Designing a minibinder against a sea slug TAF1B protein

The starting design is a 64-residue minibinder that lays two helices against its target, TATA-box-binding protein-associated factor RNA polymerase I subunit B from Plakobranchus ocellatus, or possibly one domain of it.

Target sequence: MDQLRQPPELDFSSTYGLAERWRKWKQSMQLYLDLAMKAKSDEEKCSAFLYLIATEGREIFNTFNLDEQKLQNLIDAFDNYCKPKENITVKKSNENRNI

Starting design: SLSIKELIKELEKIIKKRRKGFDELLREEGDELSDDEIEQATDDFNNFMEYAMELLAELKEAAQ

The predicted pose of the binder on its target:
């Protein structure tokens, strides 16, 4: 039955605000799985997760090399991928080599 | 698959549990949380509620 609206597509095109967009999308995705796939196996939920996160999300997933594919491991991997990176300290260093 | 009426019931149960959990978090752990942690938990709860209430309204309309 297709009466339950699916989560909107997650935009990976920019790292700006990605952590916040991922956190919002994750809430929508978890709710969708809890309603539409309440009694389904973890394997079936992983398949749905990968479908819902769409093509770019699947391409990112393919870089993860997870030891074990469980829903929580997928979530944890994207949590890590989407989290803010440490700011690079802006350092105007003089070059150690003369020009 | 759940029927529309079963989806409404399950969603209402999830919403109620999430409200209770958020209230308990602030009441029981609020003194241990930083301002940033409270803000993030509040944002997460508000984002969930906005999406969940929108979904609930759609399901109720479809059930008529």
């Amino acid at each position: 039955m297709d009466q339950l609206r699916q989560p909107p597509e997650l935009d990976f095109s920019s790292t700006y605000g990605l952590a916040e967009r991922w956190r919002k999308w994750k809430q929508s995705m978890q709710l969708y799985l809890d309603l539409a796939m309440k009694a389904k196996s973890d394997e079936e939920k992983c398949s749905a997760f990968l479908y819902l996160i769409a093509t770019e999300g699947r391409e990112i997933f393919n870089t993860f090399n997870l030891d074990e594919q469980k829903l929580q491991n997928l979530i944890d991997a994207f949590d890590n991928y989407c989290k803010p990176k440490e700011n690079i300290t802006v350092k105007k260093s003089n070059e150690n080599r003369n020009i | 698959s759940l029927s529309i009426k079963e989806l409404i019931k399950e969603l209402e149960k999830i919403i109620k549990k999430r409200r209770k959990g958020f209230d308990e978090l602030l009441r029981e752990e609020g003194d241990e949380l930083s301002d940033d942690e409270i803000e993030q938990a509040t944002d997460d709860f508000n984002n969930f509620m906005e999406y969940a209430m929108e979904l609930l309204a759609e399901l109720k309309e479809a059930a008529q």

The binder's first helix rests mainly on target Leu31 and Leu35. Its second runs from target Arg23 and Lys24, past Leu31, to Leu4 and Arg5 in the N-terminal loop. Every structure and change in binding described here is a computed prediction, with no measurement to confirm it.

Each round edits the parent sequence, meaning the best design so far, and only an improvement replaces it. Edited residues always belong to the binder.

Round 1. Tyr51 to Phe removes the hydroxyl from a second-helix ring that lies against target Ser28 and Leu31. The variant is a poorer predicted binder. Phe keeps that packing and also reaches target Arg5, so the site may prefer a ring with a polar group.

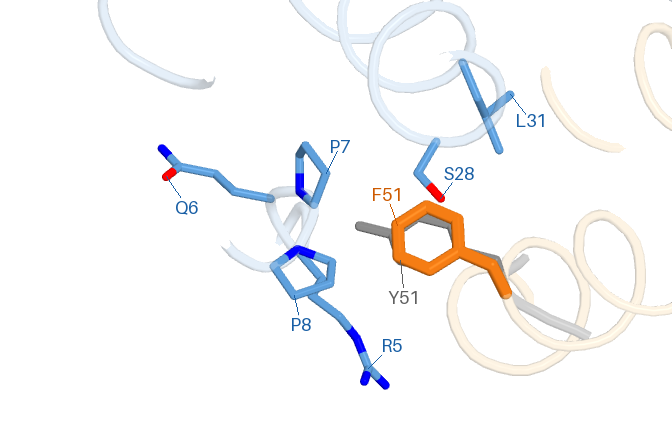
Tyr51 to Phe near target Arg5, Ser28 and Leu31, with the old side chain gray, the new one orange and target residues blue. Here and below, any dashes link polar atoms that lie close in one sampled model; the text counts only contacts that most of the models share.

Round 2. Glu10 to Thr changes a first-helix residue that touches target Leu35 and forms a salt bridge with target Lys38. The predicted effect is negative. Short, uncharged Thr reaches only Leu35, and the lost charge pair is the likely cost.

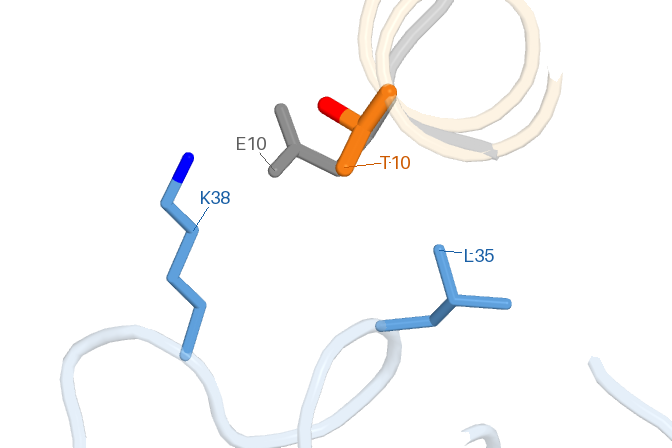
Glu10 to Thr beside target Leu35 and Lys38.

Round 3. Leu59 to Met alters a spot late in the second helix that only grazes target Gln3 and Leu4. It scores below the parent sequence. Met grazes the same residues, so the contacts offer no clear explanation.

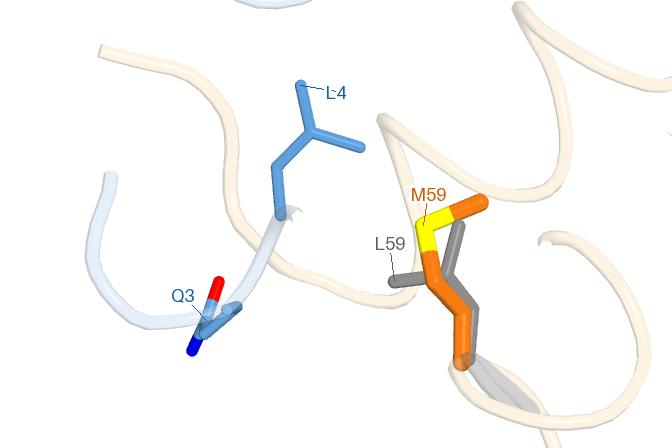
Leu59 to Met near target Gln3 and Leu4, with the old binder laid onto the new pose.

Round 4. Arg18 to Lys comes with Asp44 to Glu. Both original residues hydrogen-bond with target Gln27, and Asp44 also pairs with target Arg23. Predicted binding is about unchanged, and neither edit is kept. Lys hardly reaches Gln27, but Glu preserves the links Asp made, and retaining both charges may be enough.

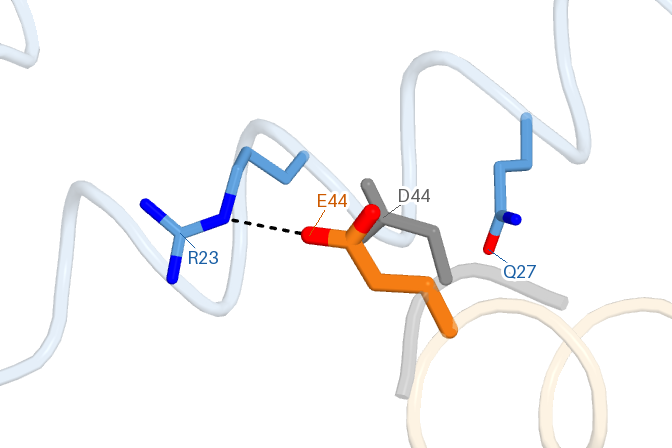
Asp44 to Glu beside target Arg23 and Gln27.

Round 5. Phe48 to Lys and Tyr51 to Gly replace the second-helix rings that cover target Leu31. The design is expected to be a far weaker binder, and no reliable pose emerges. A charge beside leucine and a missing side chain could each undermine this hydrophobic patch.

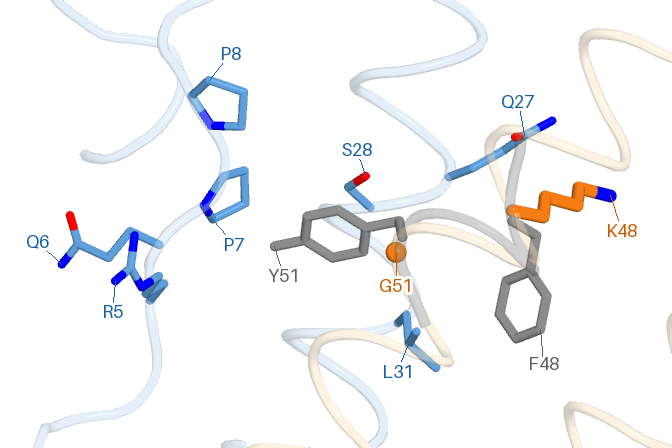
Tyr51 to Gly and Phe48 to Lys around target Gln27, Ser28 and Leu31.

Round 6. Tyr51 to His puts a smaller, polar ring in place of the one on target Ser28 and Leu31. It scores level with the parent sequence and is not adopted. His touches only Ser28 yet fares better than Phe did, which supports the idea that ring polarity is useful here.

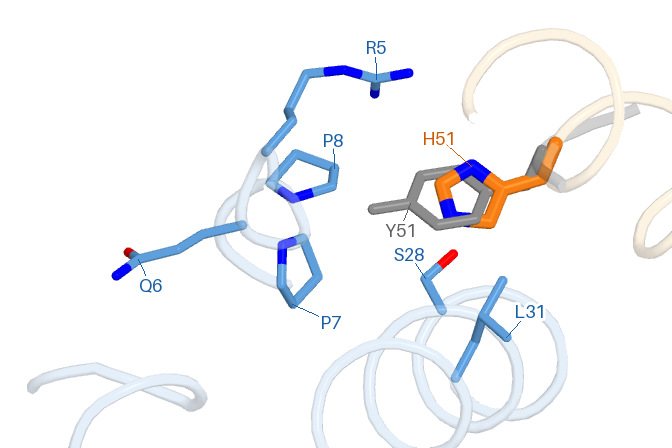
Tyr51 to His near target Ser28 and Leu31.

Round 7. Leu11 to Phe changes a contact with target Leu31 and Leu35, while Asn47 to Glu changes one with target Lys24. Together they are predicted to diminish binding sharply. Both keep their partners, but Glu47 sits near the like-charged target Glu20, and binder Asp44 loses its salt bridge to Arg23. Repulsion, added bulk or both could be responsible.

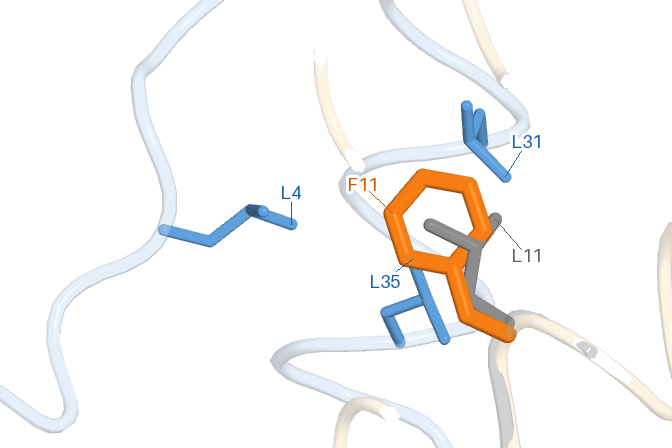
Leu11 to Phe near target Leu31 and Leu35, with the old binder laid onto the new pose.

Round 8. Arg18 to Ala trims a hydrogen-bond partner of target Gln27, alongside Tyr51 to Phe over target Ser28 and Leu31. The pair scores far below the parent sequence. Phe holds its packing, while Ala makes no lasting contact. Phe51 alone cost less, suggesting that position 18 benefits from a long, basic side chain.

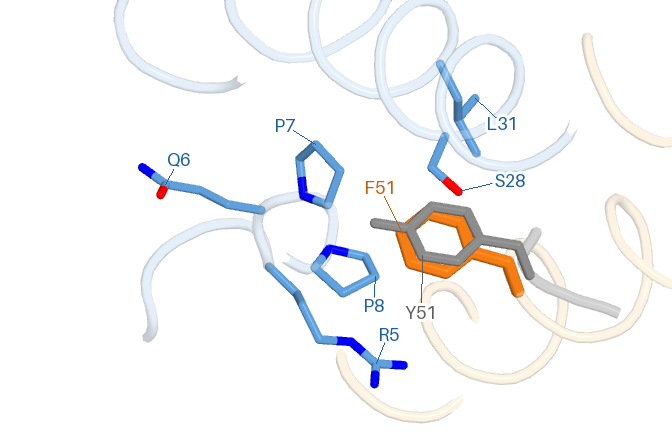
Tyr51 to Phe beside target Ser28 and Leu31.

Round 9. Ala62 to Thr edits a residue near the binder's C-terminus that has no stable contact with the target. The predicted effect is neutral, so Ala stays. Thr makes no stable contact either, probably because the position lies outside the interface.

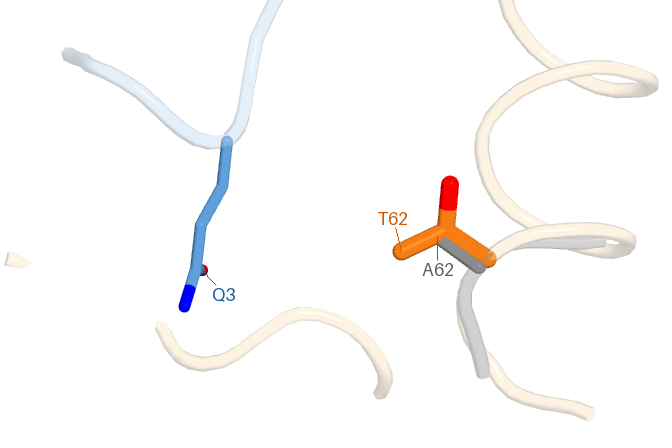
Ala62 to Thr, shown with target Gln3.

Round 10. Leu11 to Arg replaces a residue nestled against target Leu31 and Leu35, and Gln40 to His replaces one hydrogen-bonded to target Arg23. The result is a much poorer predicted binder, with no dependable pose. Burying a charge among leucines is a plausible cause, though His40 may contribute.

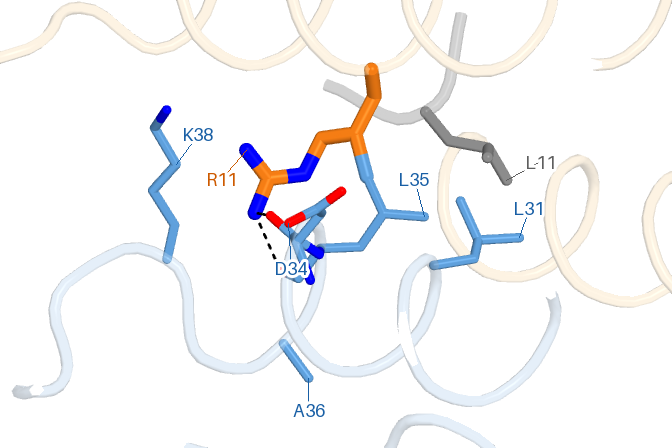
Leu11 to Arg near target Leu31, Asp34 and Leu35.

Round 11. Ile14 to Leu reshapes a first-helix contact with target Leu31 and Leu35, while Tyr51 to His changes the ring on Ser28 and Leu31. The combination is expected to be a weaker binder. Leu14 shifts to target Asp34 and Leu35, and His51 hydrogen-bonds to Ser28, leaving neither on Leu31. His alone was neutral, so suspicion falls on Leu14 or on the pairing.

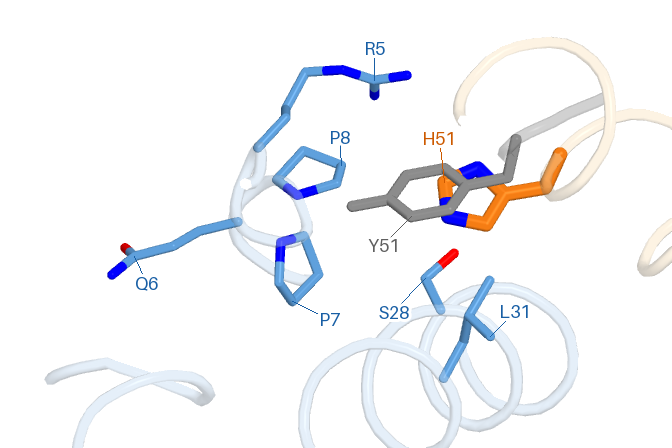
Tyr51 to His alongside target Ser28 and Leu31.

Round 12. Glu58 to Tyr swaps out a second-helix acid that lies against target Arg5 and forms a salt bridge with it. The predicted effect is strongly negative. Tyr merely brushes target Met1 and Gln3, which suggests that Arg5 needs an acidic partner here.

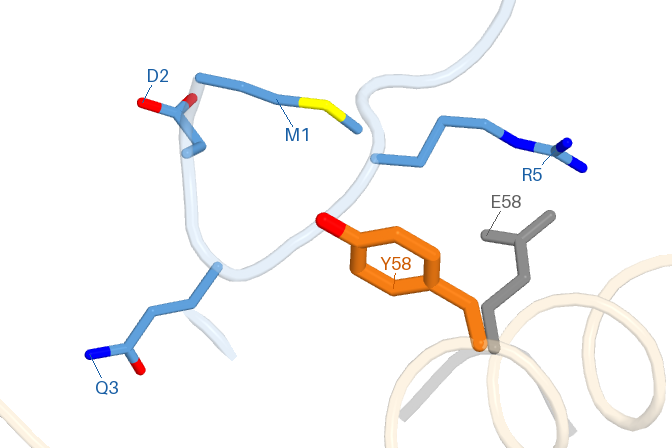
Glu58 to Tyr near target Met1, Gln3 and Arg5.

Round 13. Leu2 to Met changes a residue in the binder's N-terminal loop that lightly touches target Met1, Leu35 and Lys38. This edit is predicted to boost binding and enters the parent sequence. Met adds only a faint touch on target Gln3, too little to explain the gain.

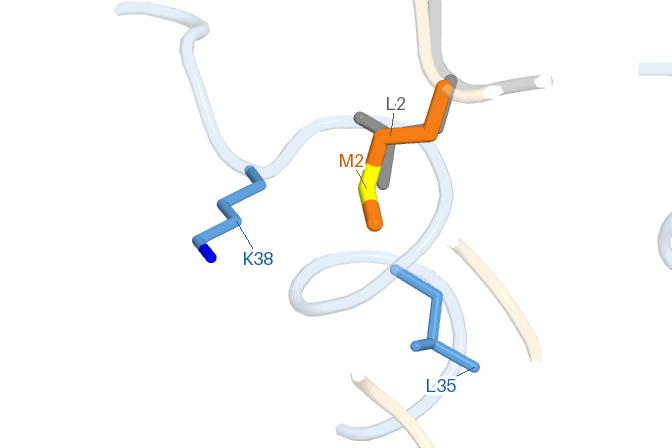
Leu2 to Met near target Leu35 and Lys38.

Round 14. Leu7 to Phe enlarges a first-helix residue resting on target Leu35, and Tyr51 to Phe revisits the ring by Ser28 and Leu31. The design scores well below the new parent sequence and has no trustworthy pose. Phe51 alone was less damaging in the earlier background, so crowding at position 7 may add to the loss.

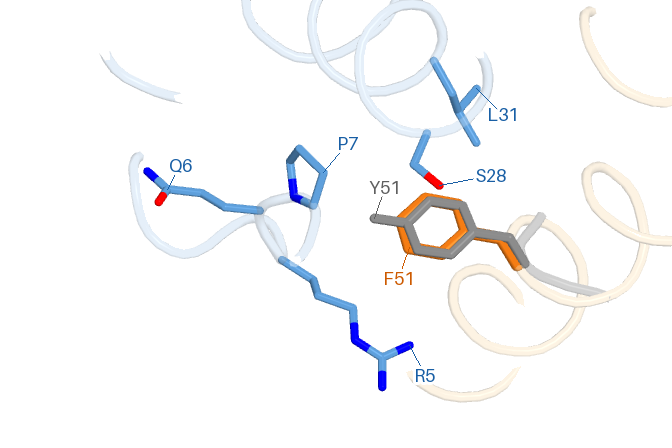
Tyr51 to Phe near target Arg5, Ser28 and Leu31.

Round 15. Ile14 to Met alters a contact with target Leu31 and Leu35, and Asp44 to Ser replaces the acid paired with target Arg23. A much weaker binder is expected. Met14 leaves Leu31 for Asp34, as Leu14 did, while Ser44 hydrogen-bonds with target Gln27 but cannot form the salt bridge. Either loss could matter.

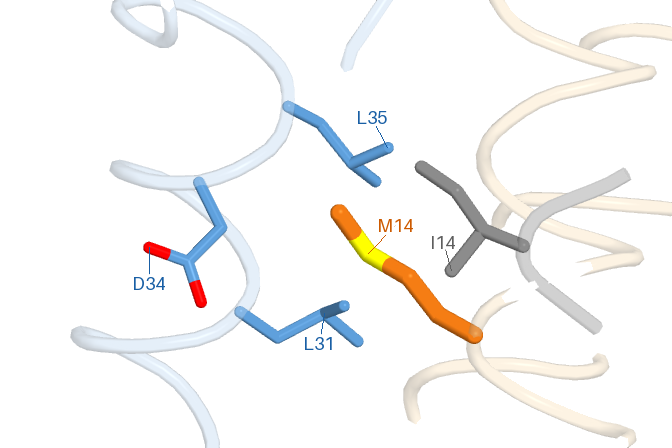
Ile14 to Met beside target Leu31, Asp34 and Leu35.

Round 16. Phe48 to Met replaces a ring on target Leu31, and Glu58 to Asp shortens the acid paired with target Arg5. This design is a better predicted binder and becomes the parent sequence. Met48 lies against both Gln27 and Leu31, and Asp58 keeps the salt bridge. Binder Arg18 trades its Gln27 hydrogen bond for packing on Leu31 and a salt bridge with target Asp34, while binder Leu11 slips off Leu31. Flexible Met may let the helices settle differently, but the two edits cannot be credited separately.

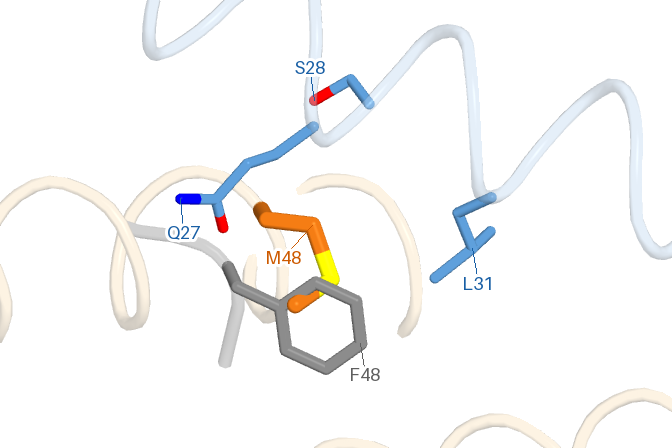
Phe48 to Met near target Gln27, Ser28 and Leu31.

Round 17. Asn47 to Asp changes the contact with target Lys24, together with Tyr51 to Gln. In this parent, Tyr51 hydrogen-bonds to the backbone of target Arg5 and fits among Arg5, Gln6, Pro7, Ser28, Leu31 and Tyr32. The edits are predicted to diminish binding greatly, leaving no convincing pose. Gln probably cannot fill the ring's space, and Asp47 may be repelled by target Glu20, as Glu47 may have been.

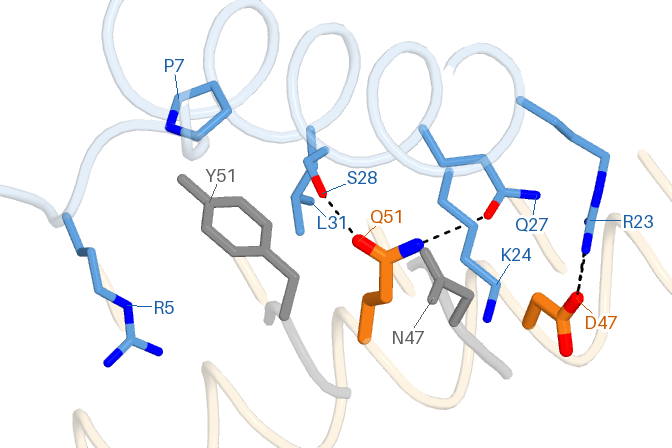
Tyr51 to Gln and Asn47 to Asp near target Arg5, Pro7, Lys24, Ser28 and Leu31.

The best design comes from round 16 and carries Leu2 to Met, Phe48 to Met and Glu58 to Asp. It is a far better predicted binder than the starting design, with a confidently modelled interface.

Final design: SMSIKELIKELEKIIKKRRKGFDELLREEGDELSDDEIEQATDDFNNMMEYAMELLADLKEAAQ

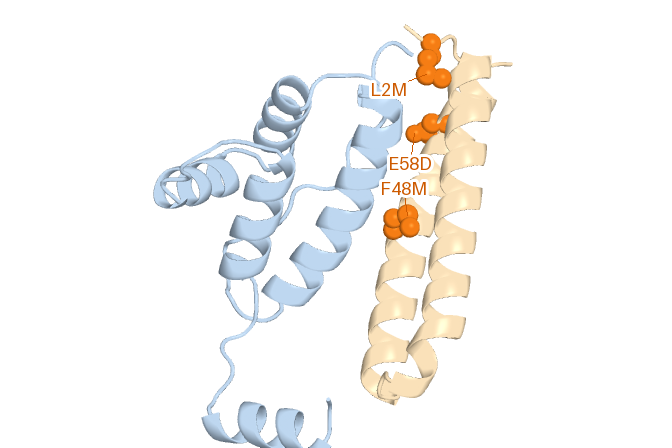
The final complex, with the target pale blue, the binder pale orange and side chains that differ from the start as orange spheres.

The predictions favor aliphatic side chains over target Leu31 and Leu35, supplied by binder Leu7, Leu11, Ile14 and Met48. Position 51 favors a ring with a polar group, Tyr or possibly His, between the target's helix and N-terminal loop. Around this core, the models favor complementary charges: binder Glu10 for target Lys38, Arg18 for Asp34, an acid at 44 for Arg23, and acids at 54 and 58 for Arg5. Met2 and Leu59 are also preferred, for unclear reasons.

The predictions argue against removing the charge at 10 or 58, or placing Phe at 51. On the less certain evidence of paired edits, they also disfavor Phe at 7 or 11, positive charges at 11 or 48, replacements for Ile14, small neutral residues at 18 or 44, loss of the ring at 51, and an acid at 47 near target Glu20.